The target was an HPr-rel-A system PqqD family protein from Sphingomonadales.

Target sequence: MIQKYRAAPKDDLIWHDLDSMTLIFHRPSGITHMLADPVPAIIEVMEDAPLSAAEIASRLTASFDVEAGADSENIVLARMEELLALGLVSRVSG

Starting nanobody: DVQLVESGGGLVQPGGSLRLSCAASESIFAFGIMAWYRQGPGEQRELVAVISFLGRTTYADSVKGRFTISRDNAKNMVYLLMSNLRPEDTAVYYCNRRGQEPWGQGTQVTVSS

Structure prediction before any mutation:
Amino acid sequence: MIQKYRAAPKDDLIWHDLDSMTLIFHRPSGITHMLADPVPAIIEVMEDAPLSAAEIASRLTASFDVEAGADSENIVLARMEELLALGLVSRVSG
Amino acid sequence: DVQLVESGGGLVQPGGSLRLSCAASESIFAFGIMAWYRQGPGEQRELVAVISFLGRTTYADSVKGRFTISRDNAKNMVYLLMSNLRPEDTAVYYCNRRGQEPWGQGTQVTVSS
Repeated sequence: MIQKYRAAPKDDLIWHDLDSMTLIFHRPSGITHMLADPVPAIIEVMEDAPLSAAEIASRLTASFDVEAGADSENIVLARMEELLALGLVSRVSG
Repeated sequence: DVQLVESGGGLVQPGGSLRLSCAASESIFAFGIMAWYRQGPGEQRELVAVISFLGRTTYADSVKGRFTISRDNAKNMVYLLMSNLRPEDTAVYYCNRRGQEPWGQGTQVTVSS
């Protein structure tokens, strides 16, 4: 089974882009998170559906007309561990 | 390293419009948020507009309702449409990955009658 991830629903998130950071307020918890690039983009691409790390990497790289590979997937996986720890993303059971 | 080239500046009368363009020399794989900055004579560089990877935007209060930032990730382009220009908008305009080195040379916008 390929592991998929789900971001918090988009209606639960309030975004504020600052000069060096993005703030995301999570309405249900009342917690504001400070996130550096590329983490906000990873959350953005999951807005509509759960995705695997490979699918996230594909969505991100497709915008630049380049193929996703192991390097882009590893970047996504490393950032996913941060998002899981913050509670902004959860694993989807198979 | 990514090279960013700004263009589209010029001399325009108050109330006029300009569209600035920012071309990246290489694909931006880091999925960064892009921004426009400006620096007037004797001033510090200031943030003008921000655009997220999928198009969420934020503007400085001084330009809200007059300026529009947009991006085309497939073409590695970022744009700034400036409307209802005022003399205080006179500056060198830079696009950037939210304040990270290196900076481009910028494009001069001069608003004067």

All structures and outcomes below were computed, not measured in an experiment.

## Step 1: CDR1 and position 53

F29->N/G32->N/I33->W/F53->L was predicted to strongly disfavor complex formation. The binder's F29 had rested against target T61, S72 and I75, and its F53 against target A41, V45, L60, S63 and F64. Losing both rings may have stripped away hydrophobic packing, but no reliable pose emerged to show it. The starting nanobody remained the working design.

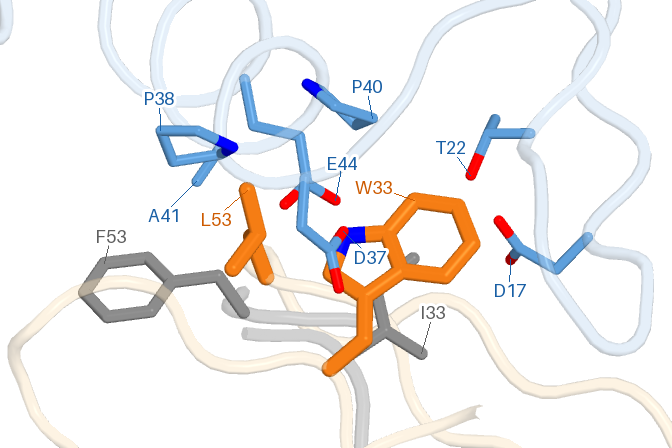
I33->W/F53->L overlaid on the earlier pose near target D37 and A41, with old side chains gray, new ones orange and target residues blue. In every panel, a dashed line is a polar contact in that particular model; the text counts only contacts that most of the models share.

## Step 2: Two hydroxyls and a shorter acid

Swapped into the working design, F31->Y/I33->T/E101->D did not appreciably alter predicted binding. The ring at binder position 31 moved from target F64 to P38 and L60, while threonine kept isoleucine's backbone hydrogen bond to target D37. Neither acid at position 101 made lasting contact. The swaps were not kept.

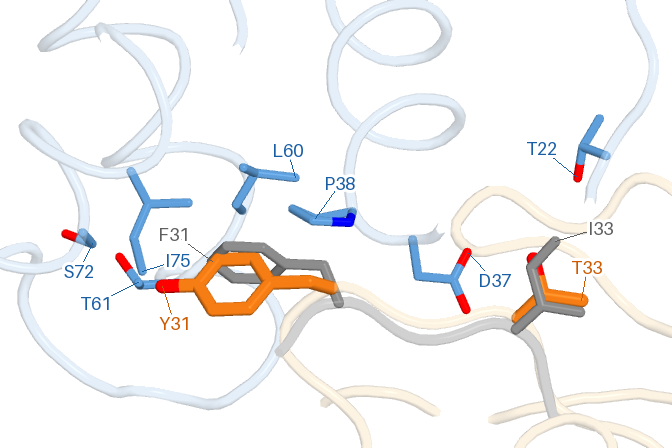
F31->Y/I33->T beside target D37, P38 and L60.

## Step 3: More bulk in CDR1

Following E26->Y/A30->I, the target was expected to be bound less well, and the pair was dropped. Neither original residue had a stable contact to lose, and the variant could not be placed with confidence, so the contacts offered no explanation.

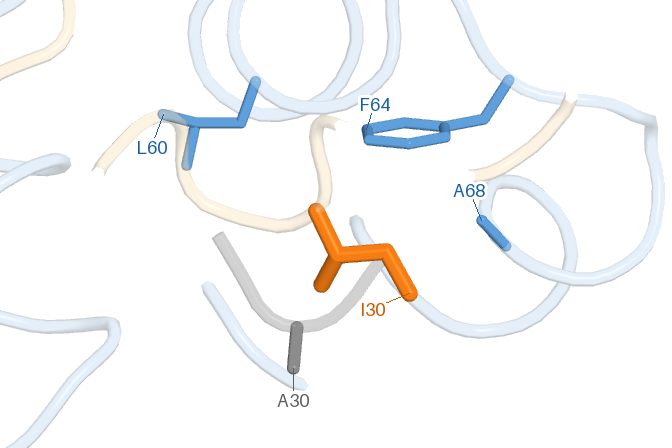
A30->I near target L60, F64 and A68.

## Step 4: Across all three loops

When S27->D/F29->L/F53->H/R98->I was introduced, predicted binding declined sharply. The binder's R98 had formed a salt bridge with target D37 and hydrogen bonds to target T22 and the backbone of L18 and M21. An isoleucine side chain can do none of this, though removing two phenylalanines may also have hurt. The variant had no dependable pose and was discarded.

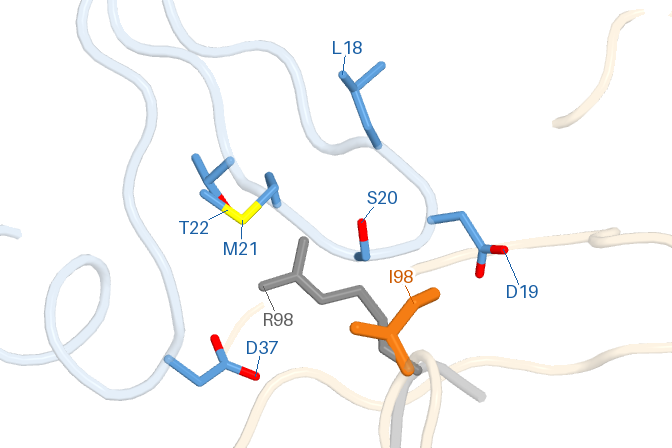
R98->I overlaid on the earlier pose, with target L18 through T22 and D37.

## Step 5: Positions 30 and 52

A30->V/S52->D seemed to leave modelled affinity far lower and was not kept. The binder's A30 had made no lasting contact, but its S52 had hydrogen-bonded to target E44. Aspartate there would put two negative charges together, making repulsion a plausible cause, although the new pose was uncertain.

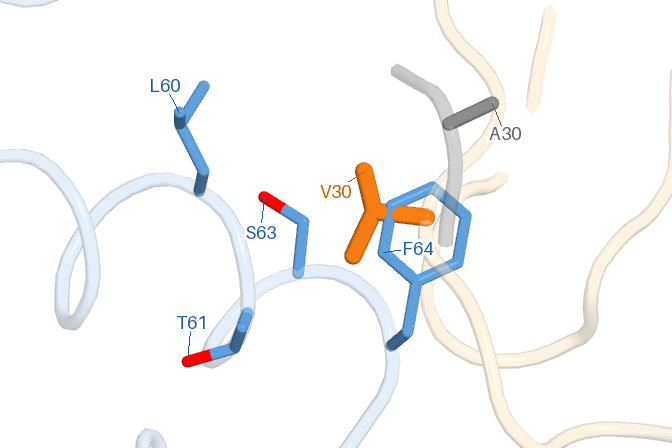
A30->V overlaid on the earlier pose near target L60, T61, S63 and F64.

## Step 6: Positions 27 to 29 and 58

S27->V/I28->M/F29->T/T58->Y likely disfavored complex formation, according to the prediction. Of these binder residues, only F29 had been well seated against the target, and a small, polar threonine may have replaced it poorly. No trustworthy pose was available to check, and the working design stood.

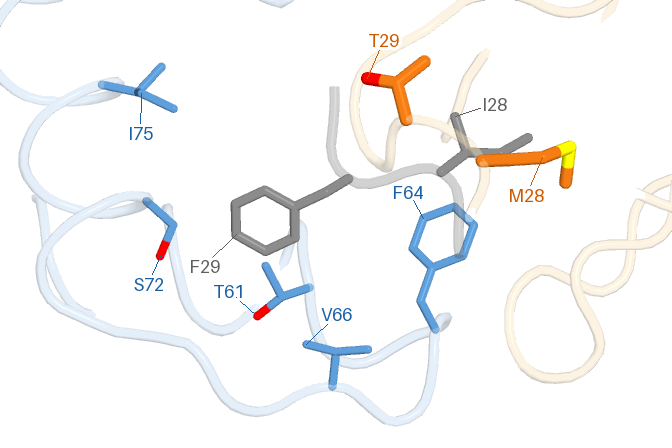
F29->T/I28->M near target T61, F64, S72 and I75.

## Step 7: Two swaps in CDR2

Placed in the working design, S52->T/T58->K impaired computed binding and was set aside. Threonine's extra methyl might have disturbed the hydrogen bond to target E44. Lysine might also have fitted badly where the binder's T58 had grazed target D17, despite the complementary charge. The pose was too uncertain to tell.

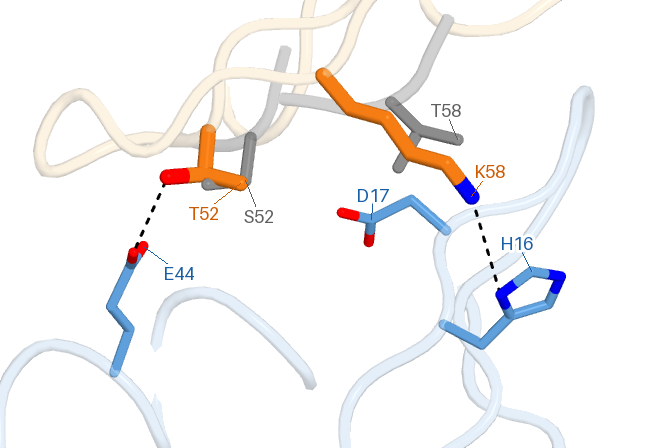
S52->T/T58->K beside target H16, D17 and E44.

## Step 8: Glutamine and histidine in CDR1

After F29->Q/G32->H, the target was predicted to be bound about as well as before. The pose shifted: glutamine only brushed target A62, while histidine settled against target A41 and L60. The binder's F53 lost those same partners, and its I33 lost the backbone hydrogen bond to target D37. Gains and losses apparently cancelled, and the swaps were left behind.

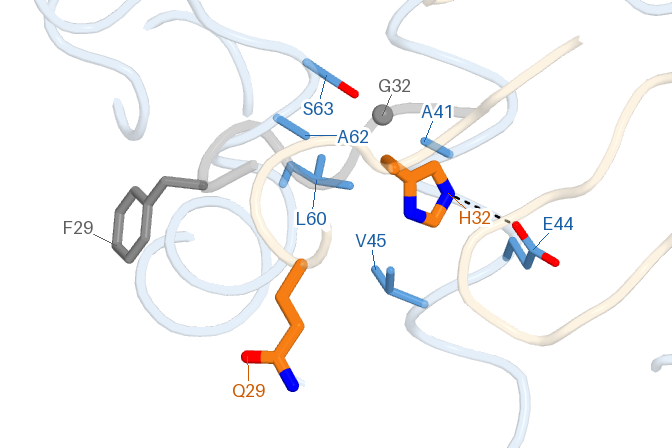
F29->Q/G32->H near target A41, L60 and A62, with the old binder overlaid on the new pose.

## Step 9: CDR1 and position 98

With F29->L/F31->L/G32->T/R98->I introduced, modelled binding fell steeply. Two binder rings that had lain against the target's helices were gone, as was the arginine that paired with target D37. Either loss could have mattered. No convincing pose was found, and the working design was unchanged.

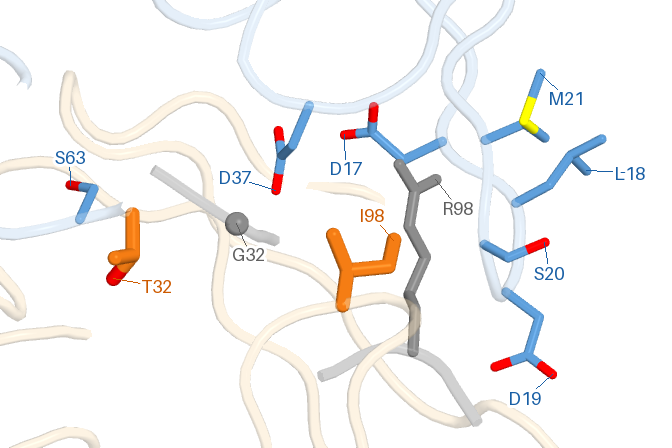
R98->I/G32->T with target D17 through M21, D37 and S63.

## Step 10: Tyrosines and small polar residues

E26->Y/F31->Y/G32->N/I33->T appeared to leave predicted affinity higher. The binder's Y26 reached target F64 and V66, a hydrophobic patch better suited to a ring than to glutamate, which had made no lasting contact. Its Y31 again moved to target P38 and L60. Asparagine nestled against target D37, which glycine had only grazed, and threonine added a hydrogen bond to that acid.

The binder's F29 also traded target S72 for F64, and its N73 lost packing against target S63. The swaps at 31 and 33 had been part of the neutral step 2, hinting that Y26, N32 or the combination mattered. All four entered the working design.

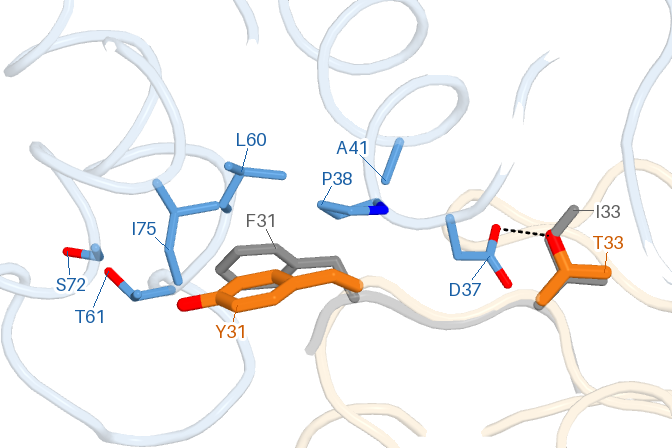
F31->Y/I33->T with target D37, P38, A41 and L60.

## Step 11: CDR1 and position 54

Y26->E/Y31->F/T33->S/L54->Y was computed to heavily disfavor complex formation and was dropped. It removed both new tyrosines and put a large ring where the binder's L54 had met target E44 and V45. Lost packing and crowding were both plausible, but the variant could not be reliably placed.

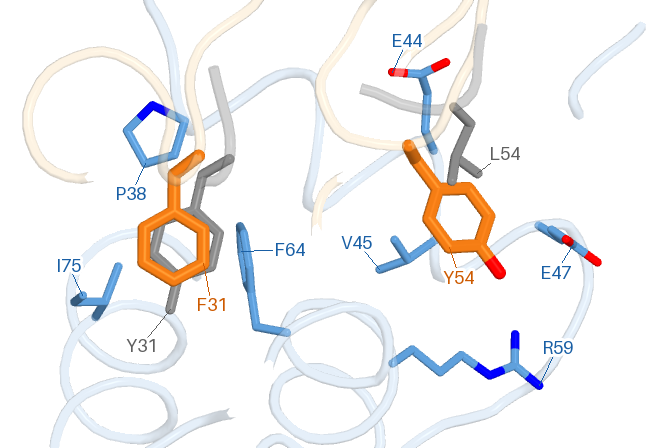
Y31->F/L54->Y near target P38, E44, V45 and F64.

## Step 12: CDR2 and CDR3

Swapped into the working design, F53->I/G55->N/R98->A severely impaired predicted binding. The binder's R98 had by now been bridging target D17 as well as D37, a job alanine cannot do. Isoleucine probably also covered less of target A41, V45, L60 and F64 than phenylalanine had. No clear pose emerged, and nothing was kept.

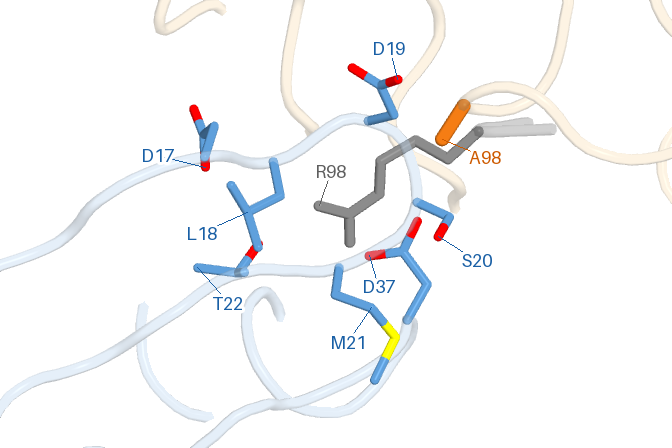
R98->A beside target D17 through T22 and D37.

## Step 13: Two aromatic swaps

Following Y31->F/R98->W, the target was expected to be bound far less well, and the working design stayed put. Tryptophan offered bulk but no positive charge for target D17 and D37, which seemed the likeliest problem. With the pose unresolved, the loss of the binder's Y31 hydroxyl could not be ruled out.

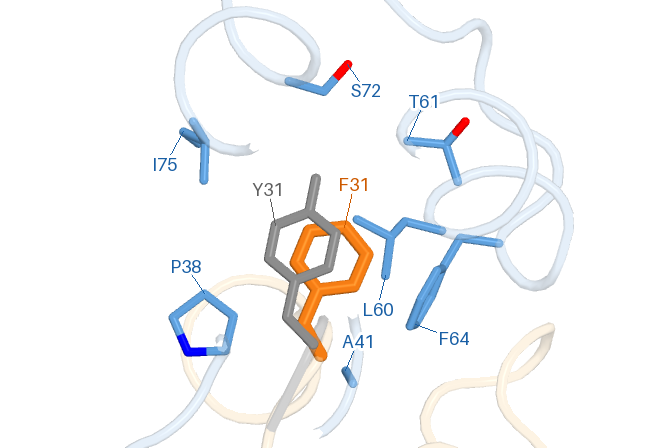
Y31->F among target P38, L60, F64 and I75.

## Step 14: Larger hydrophobic side chains

When A30->I/V50->F was introduced, predicted binding improved, and both swaps were carried forward. Isoleucine pressed against target F64, which alanine had scarcely reached. Phenylalanine kept valine's contact with target D17 and extended to L18, while the binder's R98 gained a backbone-to-backbone hydrogen bond with target S20.

Both larger side chains plausibly buried more nonpolar surface. The binder now held Y26 and I30, the pair that had fared worse in step 3, suggesting that their value depended on the surrounding residues.

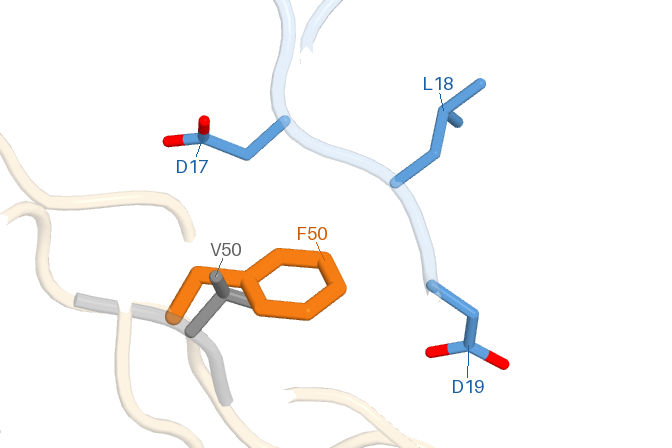
V50->F beside target D17, L18 and D19.

## Step 15: Smaller side chains

F29->L/L54->A/E101->D seemed to raise modelled affinity, and the variant became the working design. Leucine kept phenylalanine's contact with target F64, alanine retained target E44 but gave up V45, and position 101 still had no steady partner. The binder's N73 regained its packing against target S63. Smaller side chains may have eased the fit, but the contacts did not clearly explain the gain.

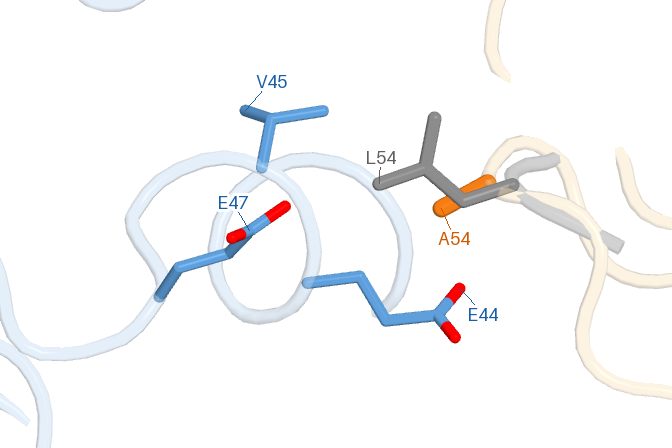
L54->A near target E44, V45 and E47.

## Step 16: Positions 30 and 58

I30->V/T58->L was predicted to strongly disfavor complex formation and was not kept. Valine still touched target F64, while leucine lost threonine's faint contact with target D17. Elsewhere, the binder's Y37 lost its packing against target D19, and its R98 lost the backbone hydrogen bond to target S20. A looser hold on that loop may explain the drop, though neither swap was tested alone.

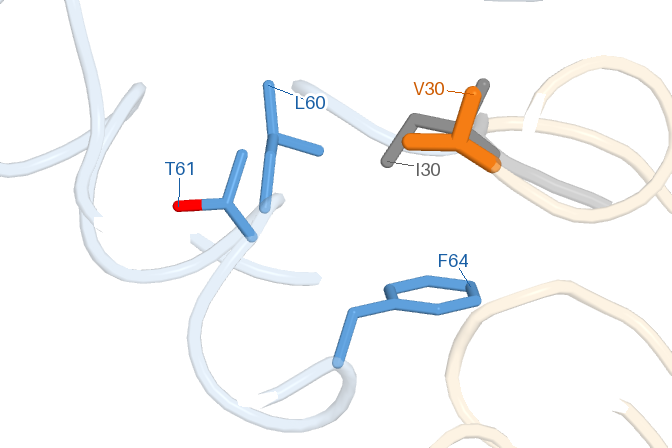
I30->V near target L60, T61 and F64.

## The final design and what the target wants

The best design came from step 15 and was predicted to bind far better than the starting nanobody. It carried E26->Y/F29->L/A30->I/F31->Y/G32->N/I33->T/V50->F/L54->A/E101->D.

Final sequence: DVQLVESGGGLVQPGGSLRLSCAASYSILIYNTMAWYRQGPGEQRELVAFISFAGRTTYADSVKGRFTISRDNAKNMVYLLMSNLRPEDTAVYYCNRRGQDPWGQGTQVTVSS

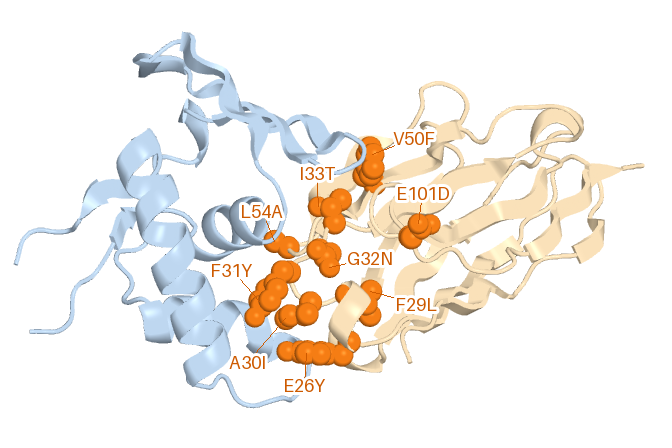
The whole final complex, with the target pale blue, the binder pale orange and side chains that differ from the start as orange spheres.

The predictions favored positive charges and hydrogen-bond donors facing the target's acids. The binder's R98 bridged target D17 and D37 and held the stretch from L18 to T22, while its R56 paired with target D17 and E44 and leaned on W15. On the binder, S52 served target E44, Y37 served target D19, and N32 and T33 met target D37.

They also favored covering the target's hydrophobic patches. The binder's Y26, L29 and I30 gathered around target F64, its Y31 and F53 covered the helical surface around target L60, and its F50 reached target L18. Framework residues N73 and A74 added hydrogen bonds to target S63.

The predictions argued against replacing the binder's R98, F53, S52 or T58, since every variant that did so fared worse. At position 54, alanine appeared in an improved design and tyrosine in a much poorer one, suggesting that bulk is best avoided there. Because swaps always came in groups, these preferences remain inferences.